Side-Chain Swaps in a Minibinder Against a DUF2513 Protein

The target was a DUF2513 domain-containing protein from Gammaproteobacteria.

Target sequence: MRIDYDEMKKILNIFLDSPHAFITLKDTGILEVNDEQEEILLFTLLLMVENGLISNDELETGSPSCIGIHMTNSTPRVNSARKIRLTQNGHDFASALAQKPILERIKKEFADAPFDVVKDVSKSMLAKFFKDKLGLE

Starting binder sequence: SLNANYTPRDWKNASRGLLFAGRFMRAVKAREAAQPGGAPLSPEEKLRLHNELMKEFLKEVAVEDAAEEAEEQQ

Here is the predicted structure of the unmutated complex.
Amino acid sequence: MRIDYDEMKKILNIFLDSPHAFITLKDTGILEVNDEQEEILLFTLLLMVENGLISNDELETGSPSCIGIHMTNSTPRVNSARKIRLTQNGHDFASALAQKPILERIKKEFADAPFDVVKDVSKSMLAKFFKDKLGLE
Amino acid sequence: SLNANYTPRDWKNASRGLLFAGRFMRAVKAREAAQPGGAPLSPEEKLRLHNELMKEFLKEVAVEDAAEEAEEQQ
């Protein structure tokens, strides 16, 4: 499955639009989507936690269990009340994808690039975007 | 890659976990809406509801797994 950057932006905005520092899996809508949308949303959430964009309330990241999704448990187990947050890397990436020119360039020119490359390039694009907007060089 | 870390069975297990979590959330909302003033369920009431729903859900899982195993042996 390819990375869906529009879906990732939607998820990042759920965190940003919350008046609270933490949300839960319930707040992402993953419990109320159809099977096709569930797979896309789950894949995107797993990619985000794997890449350290989201963490739990103990600042743990890197595995799905950190956000309450237990992939390899012997019985089906999801903790939909686990408190989750954007990390600093998550906030930085959200700021980049909030800029439509950056999002569109990522989707057009970096669709098949490794996600680590996309993260680094988005940081540089964001810095340049704000320098240009403020008249700095 | 994310796909390299998890098997199709792991993905199925996650999807089942999400399905149950959704059922529980909707059952809690329905029970609270039926209470006078929409009062929240107590922790004890939530736990009882969770265990009842999980018991039924695991029966469904067992039936699905048995049916899939029978198809694989045909």

All structures were computed, and the effect of each swap was judged from the modelled interface, without experiment.

The first mutant changed the binder's Tyr6 to Asn, Ser15 to Asn and Arg26 to Tyr, and was predicted to weaken binding greatly. Tyr6, in the opening loop, had rested on the target's Pro64 and Met71, while Ser15, in the first helix, hydrogen-bonded to target Glu38. Arg26 only grazed target Leu31. No reliable binding mode emerged, perhaps through losing the ring or disturbing the hydrogen bond.

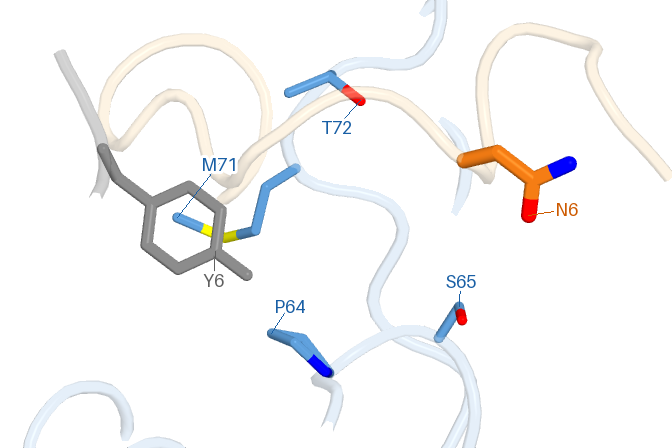
Tyr6 to Asn overlaid on the earlier pose near target Pro64 and Met71, with the old side chain gray, the new orange and target residues blue. These views use one predicted model apiece and draw its polar contacts as dashes; some don't hold up in repeat predictions, and the text doesn't count them.

Swapping Phe57 to Met, in the second helix, was expected to reduce affinity. Phenylalanine had lain against the target's Pro76, whereas methionine found no lasting partner. A flat ring probably suited the proline better than a flexible chain.

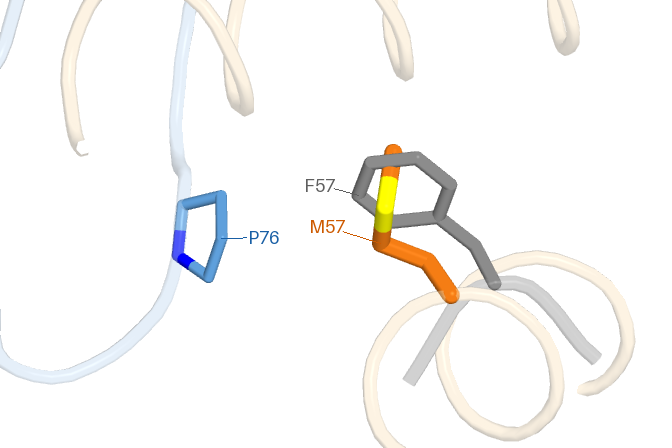
Phe57 to Met beside target Pro76.

With Leu2 to Trp, Asn5 to Tyr and Ala14 to Glu, predicted binding weakened sharply, and the complex could not be modelled confidently. Leu2 had met the target's Leu46, Leu47 and Glu50, Ala14 had touched target Met71, and Asn5 had no stable partner. Bulk at position 2 or charge against the methionine could have been responsible.

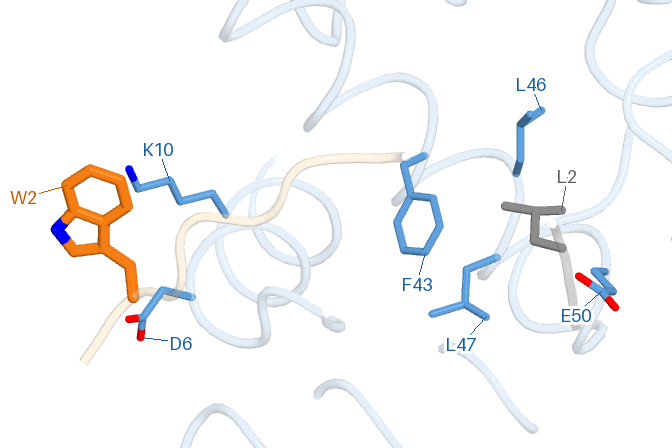
Leu2 to Trp overlaid on the earlier pose near target Leu46, Leu47 and Glu50.

Ala14 to Gly, Arg16 to Ile and Ala21 to Ile, all in the first helix, were together expected to reduce affinity severely. The original residues had contacted the target's Met71, Pro76, and Leu31 with Val78, respectively. The mutant's placement was uncertain, but glycine can loosen a helix, and branched isoleucine may have fitted poorly.

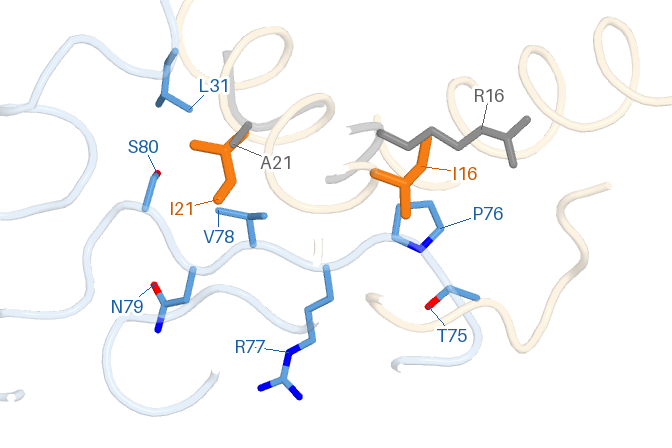
Ala21 to Ile and Arg16 to Ile overlaid on the earlier pose near target Leu31, Pro76 and Val78.

The next mutant combined Asn3 to Phe, Tyr6 to Asp and Lys55 to Glu. It was predicted to weaken binding greatly and yielded no dependable pose. Asn3 had touched the target's Phe43, and Lys55 had no regular contact. Replacing the Tyr6 ring with a carboxylate beside nonpolar target Pro64 and Met71 was a plausible cause.

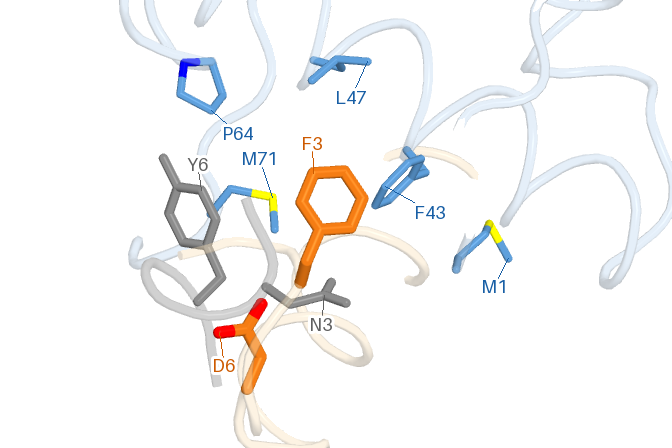
Asn3 to Phe and Tyr6 to Asp overlaid on the earlier pose near target Phe43, Pro64 and Met71.

Met25 to Trp alone brought a steep fall in expected affinity. The methionine, in the first helix, had fitted against the target's Lys26, Leu31 and Glu32. No convincing complex formed with tryptophan, suggesting that this site could not accommodate a large, rigid ring.

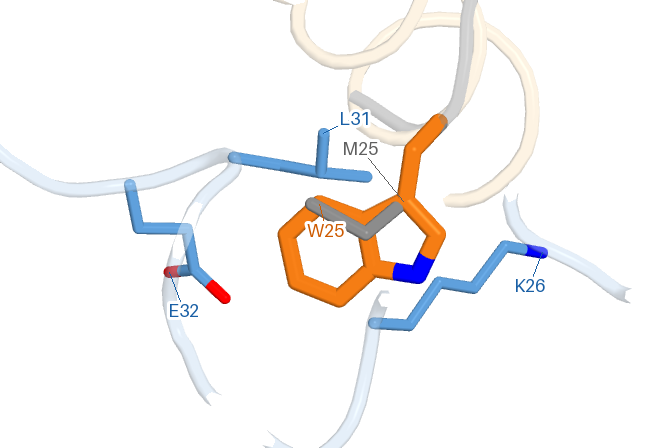
Met25 to Trp overlaid on the earlier pose near target Lys26, Leu31 and Glu32.

Asn3 to Phe, on its own, was predicted to strengthen binding. The position still contacted the target's Phe43, now ring against ring, which presumably buried more nonpolar surface. The gain came although binder Asn13 lost its hydrogen bond to the backbone of target His70. This mutant replaced the starting design as the current lead, and pointed to the companion swaps as the trouble in the earlier combination.

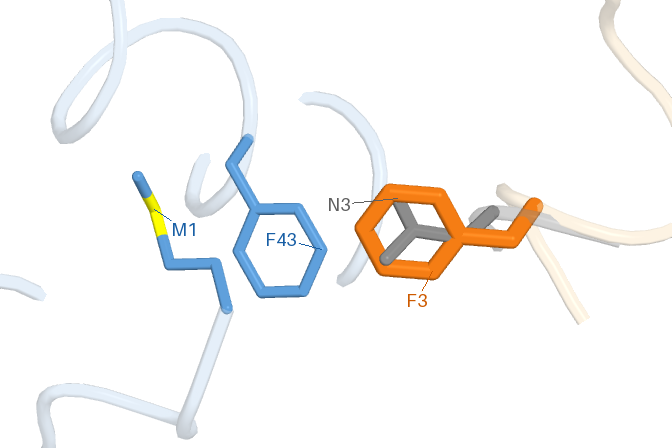
Asn3 to Phe beside target Phe43.

Pairing Asp10 to Tyr with Trp11 to His was expected to reduce affinity drastically, leaving the pose unresolved. Both first-helix residues had touched the target's Met71, and Trp11 also reached target Leu42, Phe43 and Leu46. Smaller, more polar histidine would probably cover that hydrophobic patch poorly, though the tyrosine may have contributed.

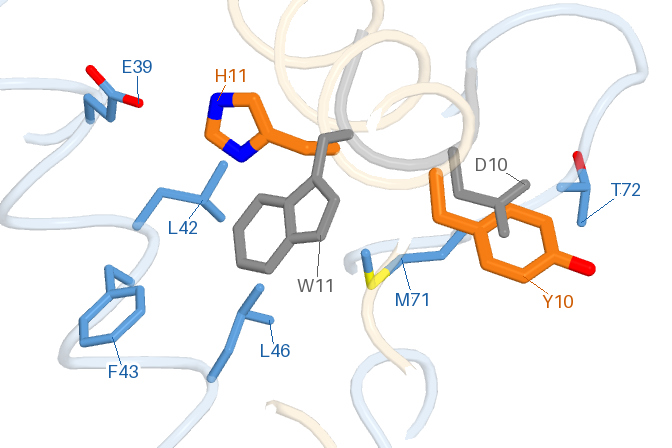
Trp11 to His and Asp10 to Tyr near target Leu42, Phe43, Leu46 and Met71.

Predicted binding became far weaker with Tyr6 to Phe, Asn13 to Asp and Arg16 to Glu. Tyr6 had contacted the target's Pro64, Met71 and Thr72, Arg16 had leaned on target Pro76, and Asn13 had hydrogen-bonded to the backbone of target Met71 and Asn73. No trustworthy pose remained, possibly because aspartate cannot donate hydrogen bonds as asparagine does.

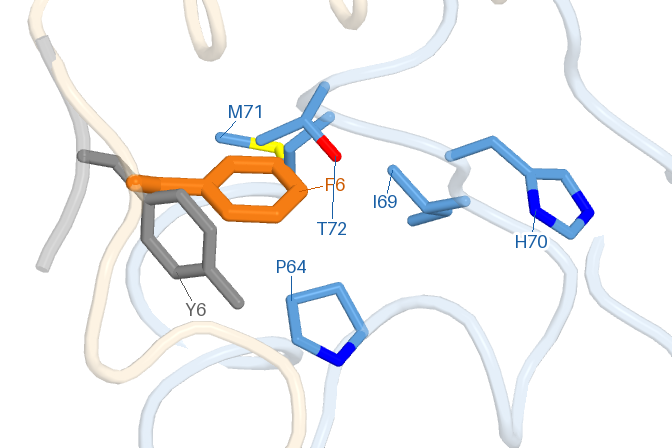
Tyr6 to Phe overlaid on the earlier pose near target Pro64, Met71 and Thr72.

Arg16 to His, Phe57 to Tyr and Leu58 to Met were jointly predicted to weaken binding greatly. Arg16 and Phe57 had shared the target's Pro76, with Leu58 against neighbouring target Thr75. Reshaping all these contacts at once left no credible pose, and no single swap could be blamed.

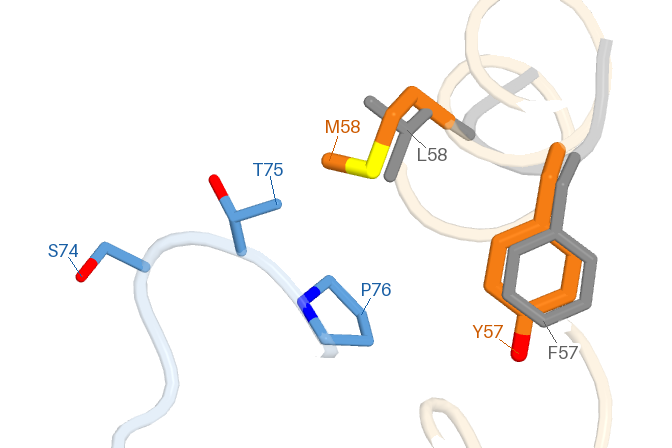
Leu58 to Met and Phe57 to Tyr near target Thr75 and Pro76.

A mutant carrying Tyr6 to Phe, Asn13 to Asp and Ser15 to Asp was expected to reduce affinity heavily, and it too could not be placed reliably. Besides removing the Asn13 amide, it put a negative charge where Ser15 had hydrogen-bonded to the target's Glu38, inviting repulsion.

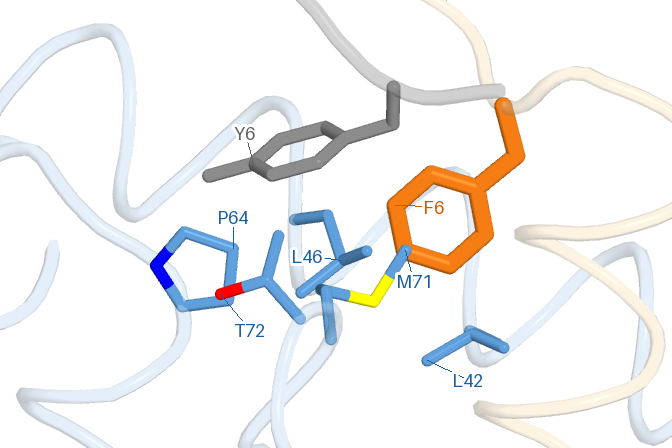
Tyr6 to Phe overlaid on the earlier pose near target Leu46, Pro64 and Met71.

Leu18 to Ile left predicted binding essentially unchanged. This first-helix position kept the target's Ile30, Glu38 and Leu42 but lost target Leu31 and Val78. The contacts did not explain why that loss cost so little. The current lead retained leucine.

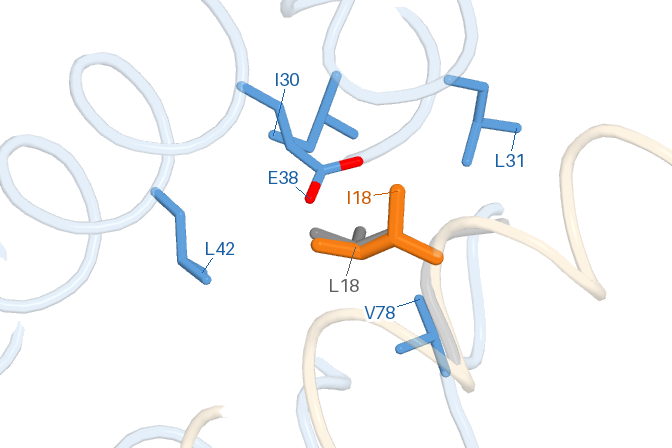
Leu18 to Ile among target Ile30, Leu31, Glu38, Leu42 and Val78.

Asp10 to Pro with Gly22 to Leu was predicted to weaken binding severely, with no well-defined pose. Asp10 had touched the target's Met71, and Gly22 had just brushed target Leu31. Proline may have distorted the first helix, or leucine may have crowded a close approach.

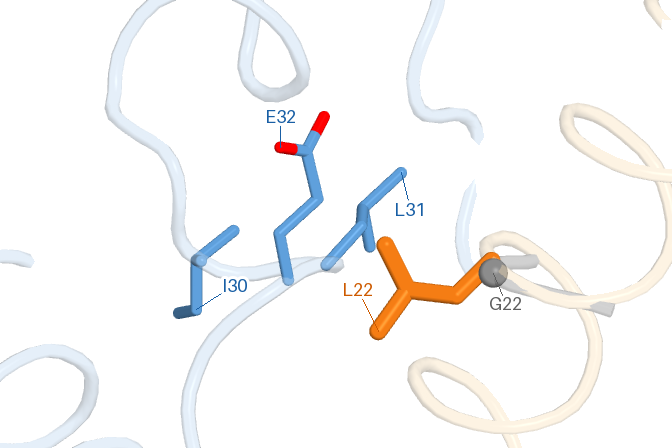
Gly22 to Leu overlaid on the earlier pose near target Ile30, Leu31 and Glu32.

Ala21 to Glu and Val61 to Ile were together expected to enhance affinity. Glu21 preserved alanine's contacts with the target's Leu31 and Val78 and added hydrogen bonds to the side chain and backbone of target Ser80. Ile61, in the second helix, reached target Pro76, whereas valine had lacked a steady partner. Either could have helped, and binder Met25 lost contact with target Leu31. Both swaps entered the current lead.

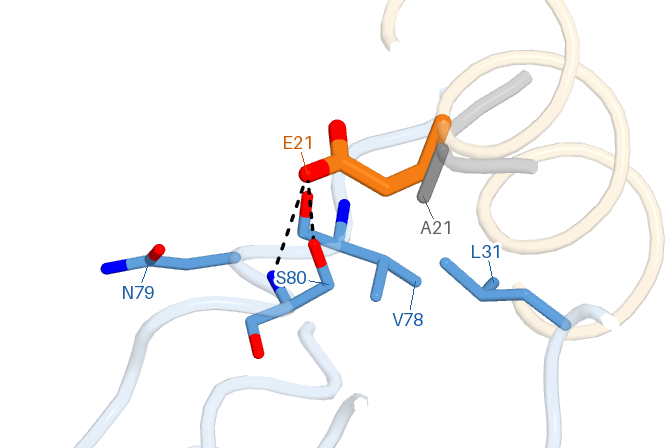
Ala21 to Glu near target Leu31, Val78 and Ser80.

Changing Glu21 to Ile caused a large drop in expected affinity. The binder adopted a different pose, with Ile21 against the target's Phe110, Val121 and Phe129. Isoleucine could not hydrogen-bond to target Ser80, but neither could the original alanine, so its branched, greasy bulk probably mattered too.

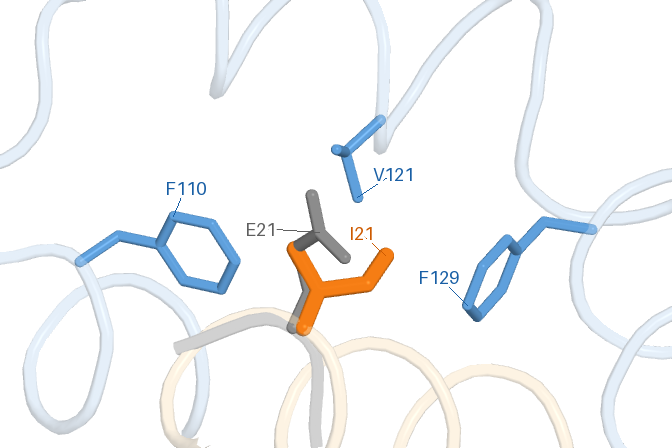
Glu21 to Ile near target Phe110, Val121 and Phe129, with the old binder overlaid on the new pose.

Asp10 to Ser plus Ala14 to Gly was predicted to weaken binding greatly. Both smaller residues merely skimmed the target's Met71. Binder Asn13 traded its backbone hydrogen bonds with target Met71 and Asn73 for one with target Thr72. New contacts from binder Tyr6 and Arg9 evidently did not compensate for the looser fit.

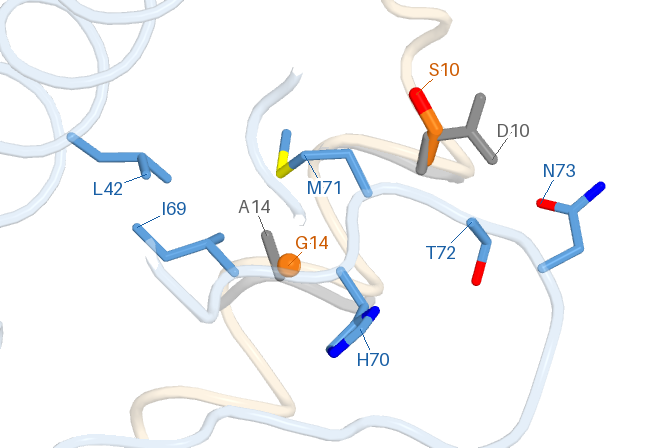
Ala14 to Gly and Asp10 to Ser near target Met71, Thr72 and Asn73.

Tyr6 to Phe, Asp10 to Met and Met54 to Trp were together predicted to strengthen binding, and were kept. Phe6 held the target's Pro64 and Met71 while releasing target Thr72. Met10 extended beyond target Met71 to Thr72 and Asn73. In the second helix, Trp54 covered target Thr75 and Pro76, where methionine had only grazed the proline. Binder Thr7 and Arg9 gained hydrogen bonds to target Asn73, although contacts were lost between binder Trp11, Asn13 and Phe57 and target Phe43, Met71 and Pro76, respectively. Fuller packing may explain the gain, but no swap was isolated. Phe6 was tolerated here, casting suspicion on its earlier companions, especially Asp13.

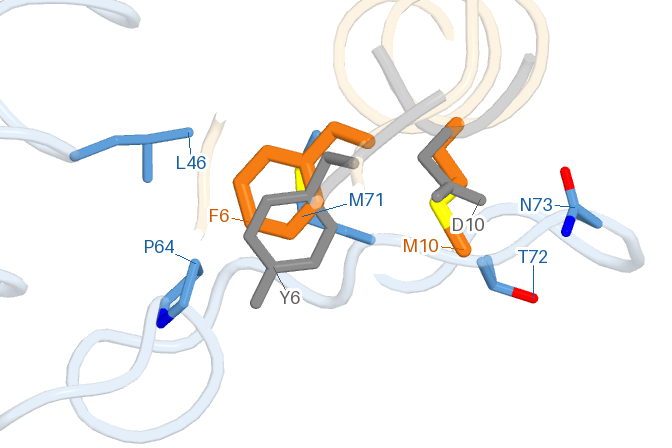
Tyr6 to Phe and Asp10 to Met near target Pro64, Met71, Thr72 and Asn73.

This mutant was the best overall, carrying Phe3, Phe6, Met10, Glu21, Trp54 and Ile61. Its interface was modelled confidently, and it was predicted to bind far more strongly than the starting design.

Final binder sequence: SLFANFTPRMWKNASRGLLFEGRFMRAVKAREAAQPGGAPLSPEEKLRLHNELWKEFLKEIAVEDAAEEAEEQQ

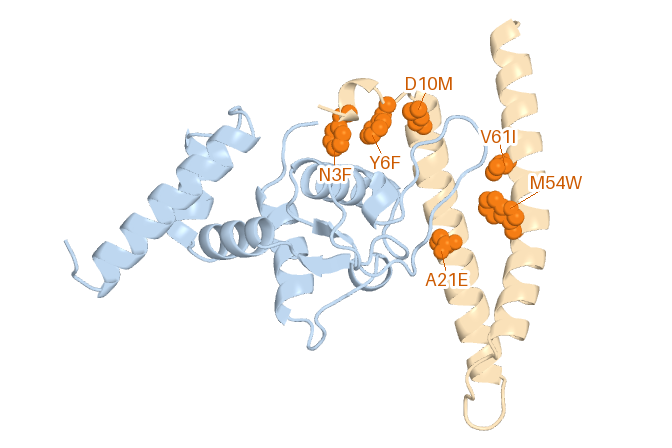
The final complex, with the target pale blue, the binder pale orange and side chains changed from the start as orange spheres.

The predictions favored broad nonpolar coverage of this target. Binder Phe3 and Trp11 covered the patch formed by target Leu42, Phe43, Leu46 and Leu47, while a ring at position 6, Met10 and Ala14 surrounded target Met71. Leucine or isoleucine served at position 18, near target Ile30, and flexible Met25 suited target Leu31. Binder Arg16, Trp54 and Ile61 gathered around target Pro76.

The favored polar groups were Asn13 against the backbone around target Asn73, Ser15 toward target Glu38, and Glu21 toward target Ser80. Single swaps argued against Ile21, Trp25 and, with Met54 still present, Met57. Combined swaps cautioned, less conclusively, against small polar residues at position 6, proline at 10, histidine at 11, glycine at 14, and acids at 13 through 16.